# Side-chain recognition between a minibinder and a grass protein

The target was a pentatricopeptide (PPR) repeat-containing protein-like sequence from Poaceae.

Target sequence: MTSNNYDSFVHLIIDFIVKRLEVIMMQKRFSQLGGLQLDKEVRSLINHFSEMSQRPVRDKFSRLSQMSTILNFERVSEILDFWGDNAGHLTWLLTPAEVRRVLGLRIDFRPEAIAALRL

Starting minibinder: MSKKKKKKKKRKRLKKLYKIAKKGVEEEAEEIIDAPAENYSDPESAKAVRKLVRFIREILEEVKEILEEEDD

In silico complex, binder last:
């Protein structure tokens, strides 16, 4: 039995799902509660797809998870608590430009505050 | 000959299923991400995720059936 073919199919689907979700979220505006809701949806997807695959799937969702974390911030400057020298062992998969773009999806974050960030 | 033709048919069926899955993902993914979030409550968000997962589980069961068909 070639579980490789089955698992390969699963991972192709997951890759497509992740790609589509990233594209769609970048076209939307979010409240802080929206960021929380996206985080819950991403965690639920990870849990469900982990049951379908013999290999771990969490890493495929890392960018979405980081985006949802940013979208749930209380304030623009909160990113600095986790960036650069403050990142510790956290490895950001988003460029500074991508972080600014995600912060800009929040309906209540001011563009000038985002632009003033030193990332 | 017959074995080769059967393998080609399996590959064609799997490719068709993958196309169906992608189309379904396009449709369901829009429901998962609805902004602003006030359009979704926890129960509605859970429904959207469950709908996508159920759809994909159905596709994967068909994939398993195709892969387990004994032609040999």
């Amino acid at each position: 039995m070639t579980s490789n073919n089955y698992d390969s199919f699963v991972h192709l689907i997951i890759d497509f799902i992740v790609k589509r979700l990233e594209v769609i979220m970048m076209q939307k505006r979010f409240s802080q509660l929206g960021g929380l809701q996206l985080d819950k949806e991403v965690r639920s997807l990870i849990n469900h797809f982990s049951e379908m695959s013999q290999r771990p799937v969490r890493d495929k969702f890392s960018r979405l998870s980081q985006m949802s974390t940013i979208l749930n911030f209380e304030r623009v400057s909160e990113i600095l608590d986790f960036w650069g020298d403050n990142a510790g062992h956290l490895t950001w998969l988003l460029t500074p430009a991508e972080v600014r773009r995600v912060l800009g999806l929040r309906i209540d974050f001011r563009p000038e505050a985002i632009a003033a960030l030193r990332l | 000959m017959s074995k080769k033709k059967k393998k080609k048919k399996k590959r064609k069926r799997l490719k068709k299923l993958y196309k169906i899955a992608k189309k379904g993902v396009e449709e369901e993914a829009e429901e998962i991400i609805d902004a602003p979030a006030e359009n979704y409550s926890d129960p509605e968000s859970a429904k959207a995720v469950r709908k996508l997962v159920r759809f994909i589980r159905e596709i994967l069961e068909e994939v398993k059936e195709i892969l387990e068909e004994e032609d040999d």

All structures and binding effects described here were predicted by computation rather than measured in a laboratory.

## The binder's first helix and its neighbours

The first variant, V25F, replaced a binder valine that lay against target Phe16, Ile17 and Arg20. Relative to the starting design, the initial baseline, it was predicted to be strongly deleterious. No reliable binding arrangement emerged, perhaps because the rigid phenyl ring was too large for the space.

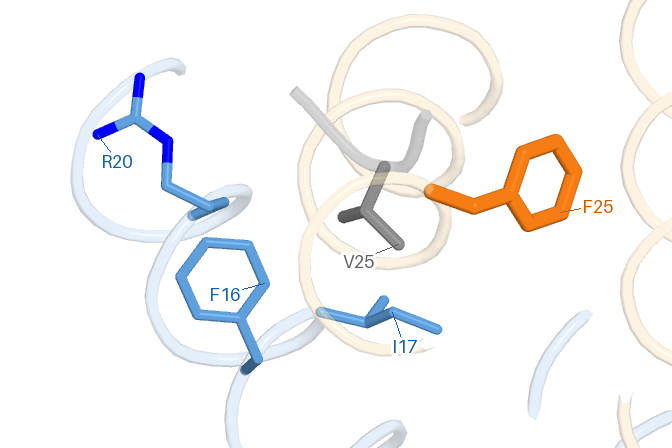
V25F overlaid on the baseline pose, with the old side chain gray, the new one orange, and target Phe16, Ile17 and Arg20 blue. Only one of the repeated predictions is pictured each time, with dashes for its possible hydrogen bonds; only those that persist from model to model count as bonds in the text.

Y18I+E26F+V53K altered binder Tyr18, which touched target Phe9, Leu12 and Ile13; Glu26, which touched target Phe16 and Arg20; and Val53, which met target His48. The combination was predicted to be deleterious. Ile18 exchanged target Ile13 for Phe16, Phe26 kept only Arg20, and Lys53 added a hydrogen bond to target Ser44. Binder Arg57 also lost its salt bridge to target Glu51. The losses may have outweighed the gains, but no single replacement could be blamed.

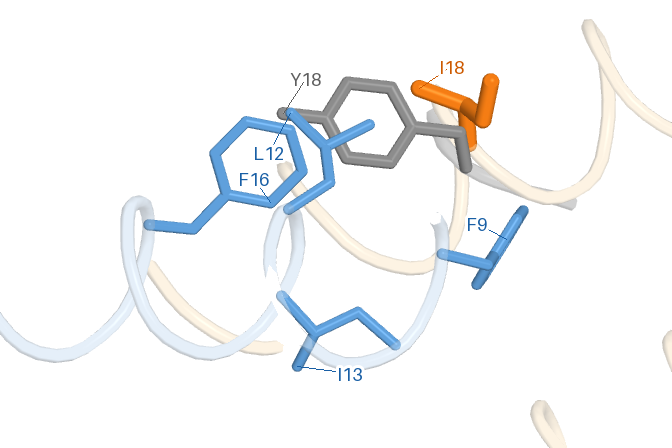
Y18I beside target Phe9, Leu12, Ile13 and Phe16.

E26P+A35V+E38R changed the same binder glutamate along with Ala35, which grazed target Arg29 and Phe30, and Glu38, which had no persistent partner. A strongly deleterious effect was predicted, and the binder could not be placed reliably. Proline lacks the amide hydrogen used in helical bonding and may have distorted the first helix, although its effect was not isolated.

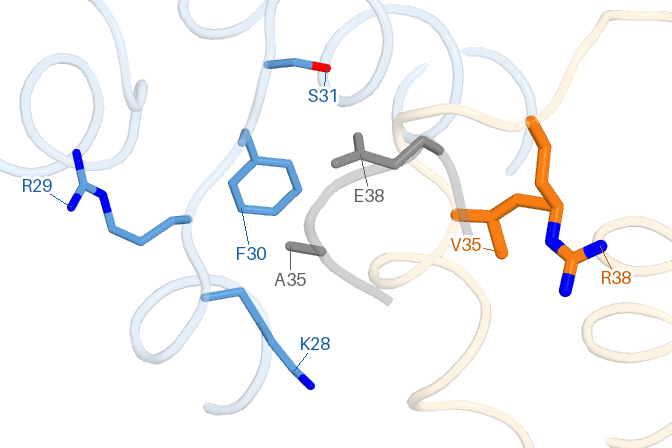
A35V and E38R on the baseline pose, near target Lys28, Arg29, Phe30 and Ser31.

In L14V+K22N+L67A, the original binder residues had touched target Phe9 (Leu14, only faintly), Phe16 (Lys22), and Asn5 and Tyr6 (Leu67). This variant was also predicted to be strongly deleterious, with no dependable model of the complex. Each replacement shortened a side chain, so together they plausibly left the target's aromatic rings less covered.

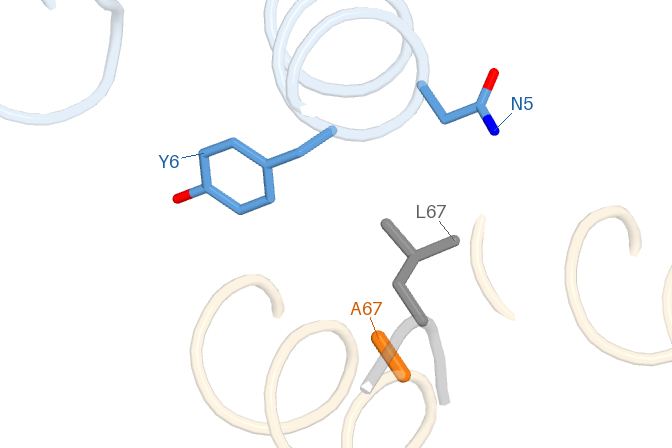
L67A on the baseline pose, with target Asn5 and Tyr6.

## Packing along the paired helices

L60F replaced a leucine in the binder's second helix that sat among target Tyr6, Phe9, Val10 and Met52. It was predicted to be beneficial and became the baseline. Phe60 kept those partners and reached target Ile13, suggesting that the ring filled this hydrophobic patch more completely. Elsewhere, binder Ile56 met target Ile17, and binder Glu30 formed a salt bridge with target Lys28.

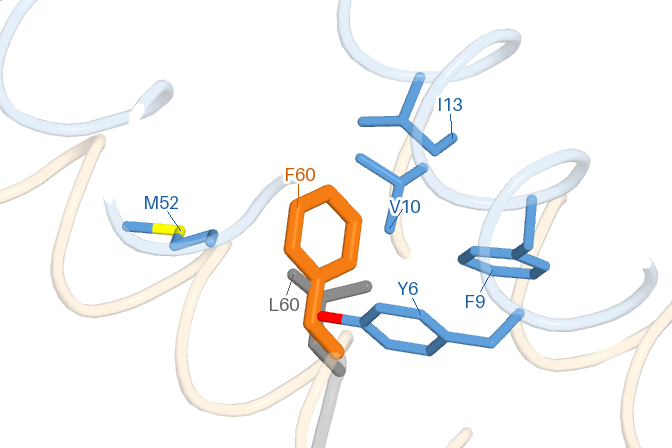
L60F among target Tyr6, Phe9, Val10, Ile13 and Met52.

On the same helix, V49A trimmed a valine that rested on target Glu41. The prediction was strongly deleterious. Ala49 scarcely reached the glutamate, and a new contact between binder Ala29 and target Leu21 did not compensate. Valine's methyl groups probably supplied useful packing, since even a glutamate offers nonpolar carbons along its stem.

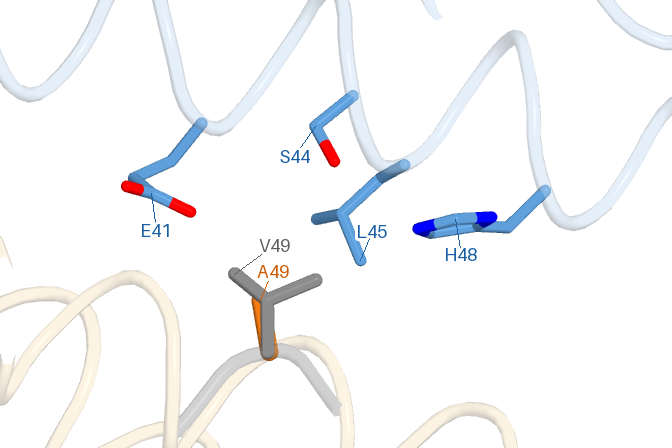
V49A facing target Glu41, Ser44, Leu45 and His48.

E26G removed a first-helix side chain that leaned on target Phe16, and was predicted to be deleterious. Gly26 only brushed target Arg20, although binder Glu30 gained a salt bridge to that arginine. Both the lost packing and glycine's low helix propensity could have contributed.

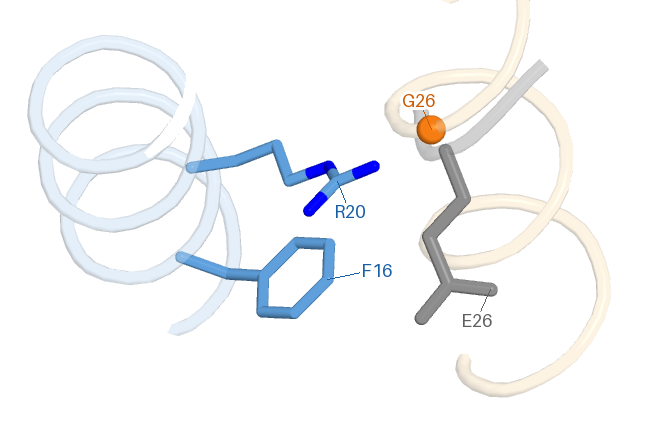
E26G with target Phe16 and Arg20.

E30P+I59E+D71S replaced binder Glu30, paired with target Lys28; Ile59, resting against target Phe9; and Asp71, a loop residue with no lasting contact. The set was predicted to be strongly deleterious and gave no trustworthy placement. A proline within a helix and a charge beside an aromatic ring were both plausible causes.

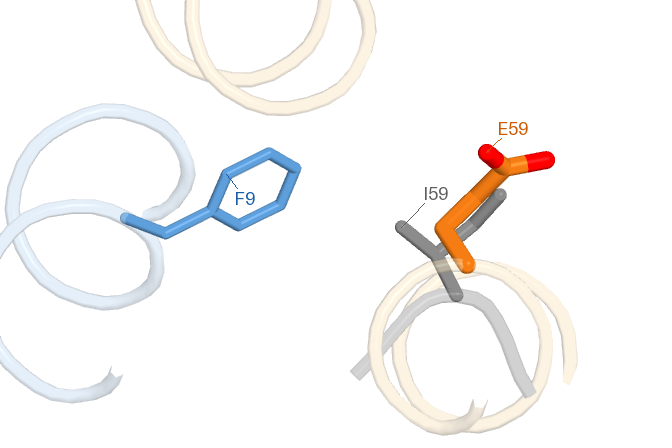
I59E on the baseline pose, next to target Phe9.

## The connecting loop and the interface margins

S41P changed a serine in the loop between the binder's helices that made no regular contact with the target. It was predicted to be strongly deleterious. Pro41 touched target Leu33, but the binder shifted: its Tyr40 and Ser45 lost their packing with target Gln37, and its Val25 left target Arg20. Proline's restricted backbone may have reshaped the loop and displaced the helices.

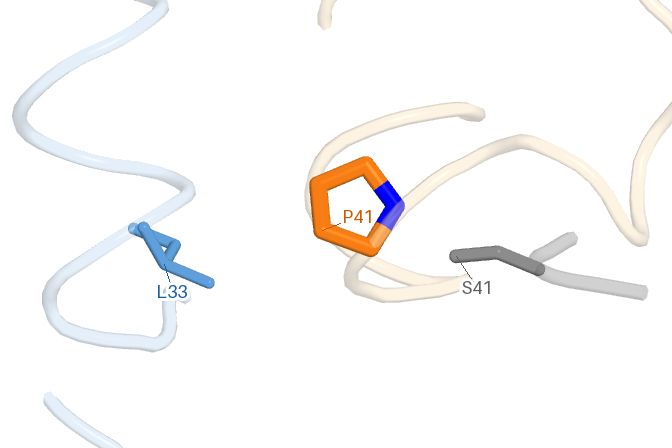
S41P near target Leu33, with the old binder overlaid on the new pose.

Binder Leu14, in the first helix, only skimmed target Phe9. Its replacement in L14R was predicted to be strongly deleterious, leaving the binding geometry uncertain. So faint a contact did not explain so large an effect; the leucine might instead have supported the binder's own fold.

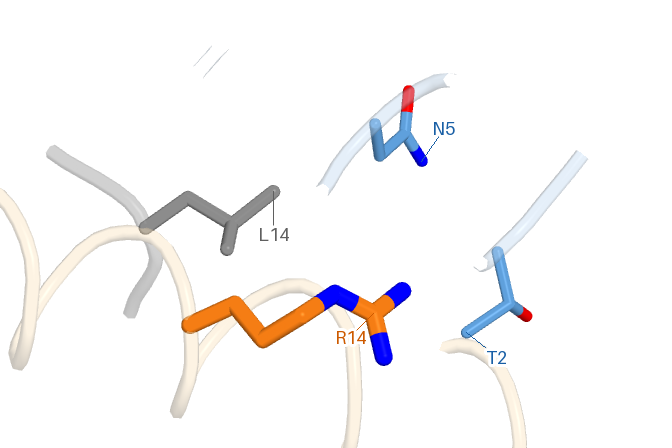
L14R with target Thr2 and Asn5.

Y40N exchanged a binder loop tyrosine that lay on target Leu33 and Gln37. The replacement was predicted to be neutral and was not retained. Asn40 still touched Leu33 and hydrogen-bonded to target Ser31, while binder Ser45 lost its packing with Gln37. The new polar interaction may have roughly offset the missing ring.

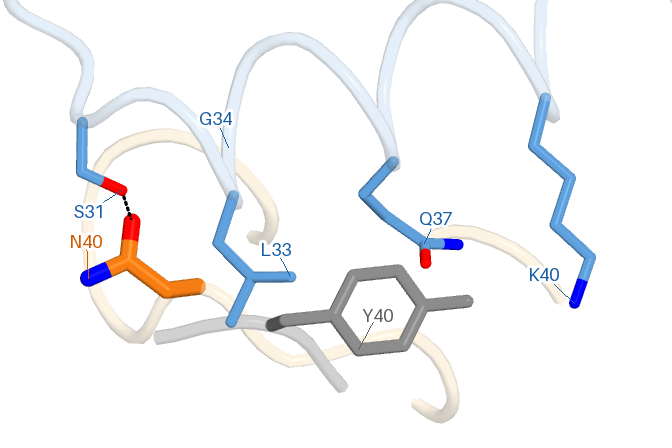
Y40N amid target Ser31, Leu33, Gly34, Gln37 and Lys40.

## The hydrophobic face and its polar borders

I33V shortened a first-helix isoleucine surrounded by target Leu21, Ile24, Met25, Phe30 and Leu38. A deleterious effect was predicted. Val33 kept Ile24 and Met25 and touched target Lys28, but no longer reached Leu21, Phe30 or Leu38. Isoleucine's extra carbon apparently helped span this hollow.

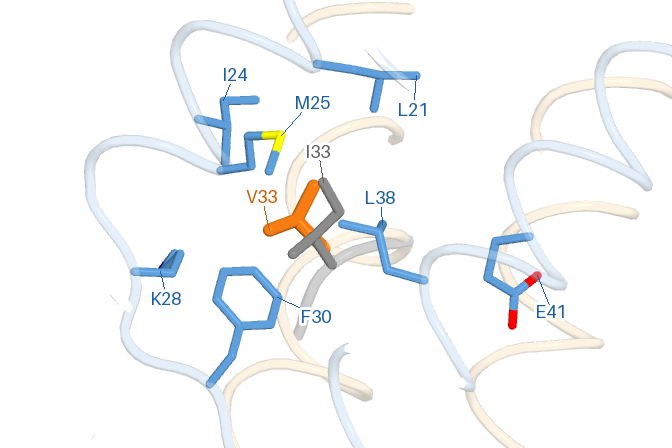
I33V among target Leu21, Ile24, Met25, Lys28, Phe30 and Leu38.

A29G+R57L+F60W involved binder Ala29, loosely adjacent to target Arg20, Leu21 and Ile24; Arg57, against target Met52; and Phe60, in the patch around target Phe9. Together the replacements were predicted to be strongly deleterious, and no convincing complex was obtained. Tryptophan may have overfilled the patch, but glycine could equally have weakened the first helix, or the arginine may have mattered.

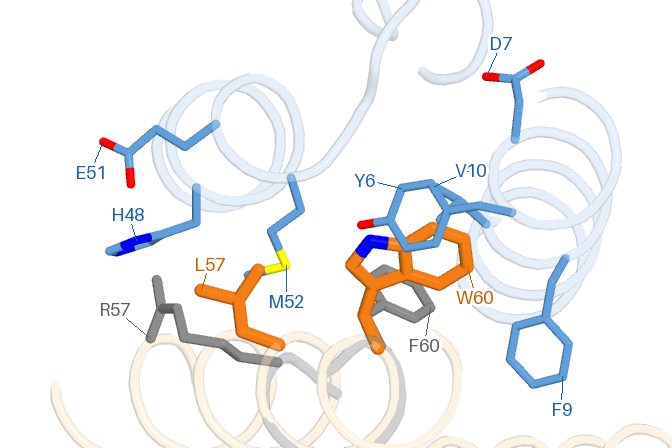
F60W and R57L on the baseline pose, with target Tyr6, Phe9, Val10, His48, Glu51 and Met52.

I32E+R57I+D71E replaced binder Ile32, which touched target Leu21 and Glu41, together with Arg57, on target Met52, and the unengaged Asp71. This variant was predicted to be strongly deleterious and lacked a well-defined binding mode. Glu32 would have placed a carboxylate between a leucine and another acid, a likely penalty that could not be separated from the other changes.

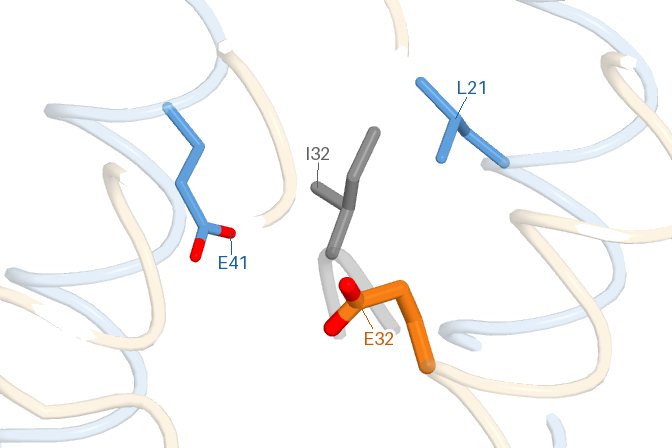
I32E on the baseline pose, beside target Leu21 and Glu41.

Y18M+A21V+I59Y altered binder Tyr18 (on target Phe9, Leu12 and Ile13), Ala21 (on target Ile13) and Ile59 (on target Phe9). The predicted effect was strongly deleterious. Met18 lost Leu12, Val21 kept Ile13, and Tyr59 touched Ile13 instead of Phe9. Binder Leu14 gained packing with Phe9, while binder Val25 lost target Arg20. Crowding around Ile13 was one possible explanation.

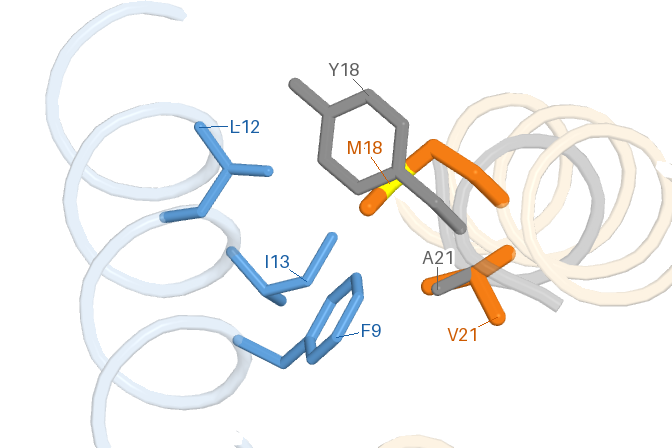
Y18M and A21V against target Phe9, Leu12 and Ile13.

In E26Y+Y40D+R57I, the outgoing binder residues had contacted target Phe16 (Glu26), Leu33 and Gln37 (Tyr40), and Met52 (Arg57). The variant was predicted to be strongly deleterious. With no reliable structure, the cause remained unclear, although the neutral Y40N result suggested that losing the tyrosine ring alone was not enough.

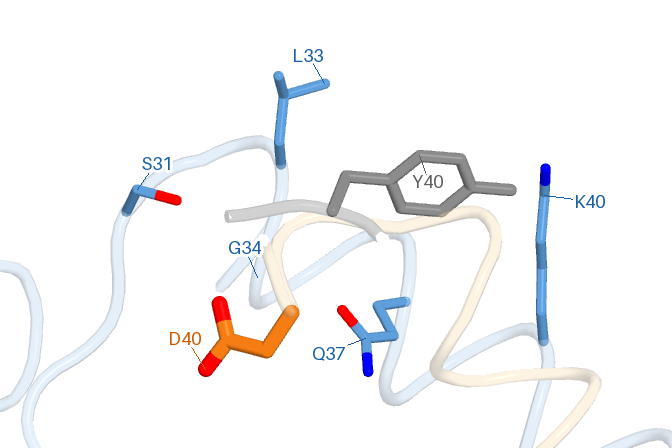
Y40D on the baseline pose, near target Ser31, Leu33, Gln37 and Lys40.

V25I+D42E+S45V changed binder Val25, against target Phe16, Ile17 and Arg20; Asp42, just within reach of target Lys40; and Ser45, which touched target Gln37 and hydrogen-bonded to target Glu41. The combination was predicted to be beneficial, and all three replacements joined L60F in the baseline. Ile25 kept the valine's partners, Glu42 grazed Gln37 and Lys40, and Val45 lay against Glu41 without the hydrogen bond.

Elsewhere, binder Asn39 gained a hydrogen bond to target Ser31 and binder Val63 reached target Tyr6, while binder Ala21 and Tyr40 lost target Ile13 and Gln37, respectively. Isoleucine may have added modest bulk where phenylalanine added too much, and glutamate generally suits helices better than aspartate, but the gain could be assigned only to the set.

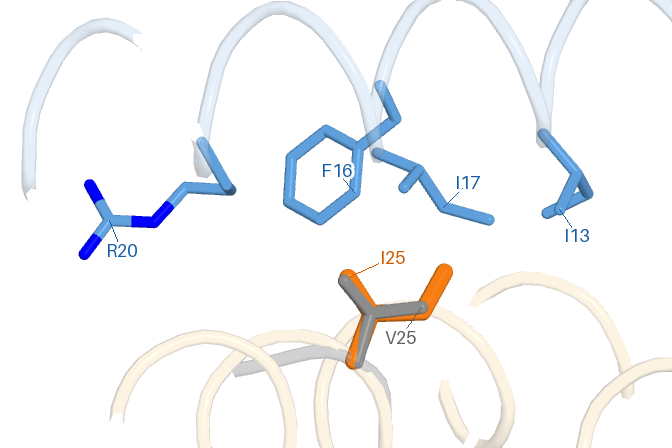
V25I with target Ile13, Phe16, Ile17 and Arg20.

I33Y put an aromatic ring in place of the binder isoleucine that now touched target Leu21, Ile24, Met25 and Lys28. It was predicted to be deleterious. Tyr33 kept those partners, reached target Phe30 and Leu38, and hydrogen-bonded to the backbone of Leu21. Binder Tyr40 and Glu42 also gained packing around target Gln37. However, binder Ile32 lost Leu21, binder Pro36 lost target Gly34, and binder Asp34 lost its salt bridge to Lys28. The larger ring seemed to make its contacts at these neighbours' expense.

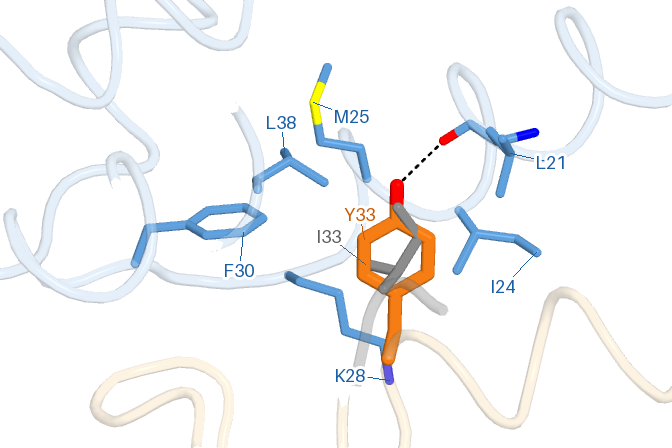
I33Y among target Leu21, Ile24, Met25, Lys28, Phe30 and Leu38.

K64R replaced a second-helix lysine lying against target Tyr6. The change was predicted to be neutral, and the baseline stood. Arg64 preserved that contact, although binder Val63 lost its own with Tyr6. Either long, positively charged side chain appeared able to cover the ring.

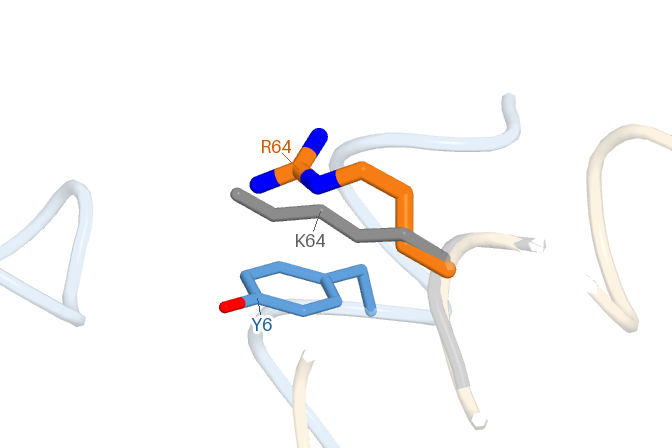
K64R alongside target Tyr6.

## The interface as a whole

The best design carried V25I+D42E+S45V+L60F, a combination predicted to be strongly beneficial relative to the start.

Final minibinder: MSKKKKKKKKRKRLKKLYKIAKKGIEEEAEEIIDAPAENYSEPEVAKAVRKLVRFIREIFEEVKEILEEEDD

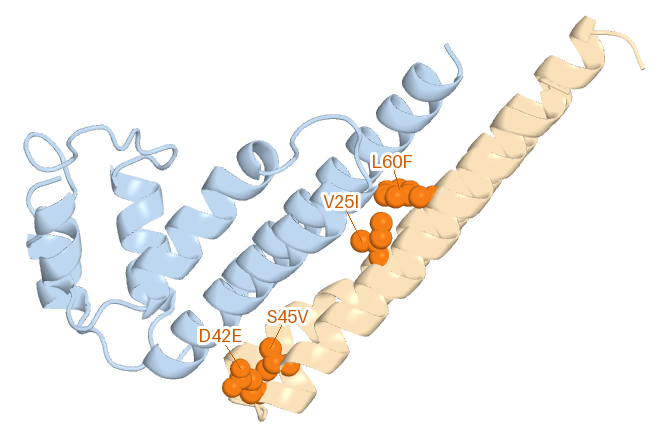
The final complex, with the target pale blue, the binder pale orange, and the side chains from V25I+D42E+S45V+L60F as orange spheres.

The predictions favored a hydrophobic binder face with closely matched side-chain sizes. The target patch around Tyr6, Phe9 and Ile13 preferred phenylalanine to leucine at binder position 60, flanked by binder Tyr18, Ile56 and Ile59. Binder position 33, facing target Leu21, Ile24 and Met25, did better with isoleucine than with valine or tyrosine. Position 25 suited a branched aliphatic residue against target Phe16 and Ile17, and position 49 preferred valine to alanine against target Glu41. Ile25, Glu42 and Val45 were favored as a group.

At the margins, binder Glu30 and Asp34 paired with target Lys28 in the final model, while positions 40 and 64 tolerated asparagine and arginine, respectively. The predictions argued against phenylalanine at binder position 25, glycine at 26, arginine at 14 and proline at 41, even though the last two sites had little contact with the target. Less directly, the combined variants argued against prolines at 26 and 30, acids at the hydrophobic positions 32 and 59, and aliphatic replacements for Arg57.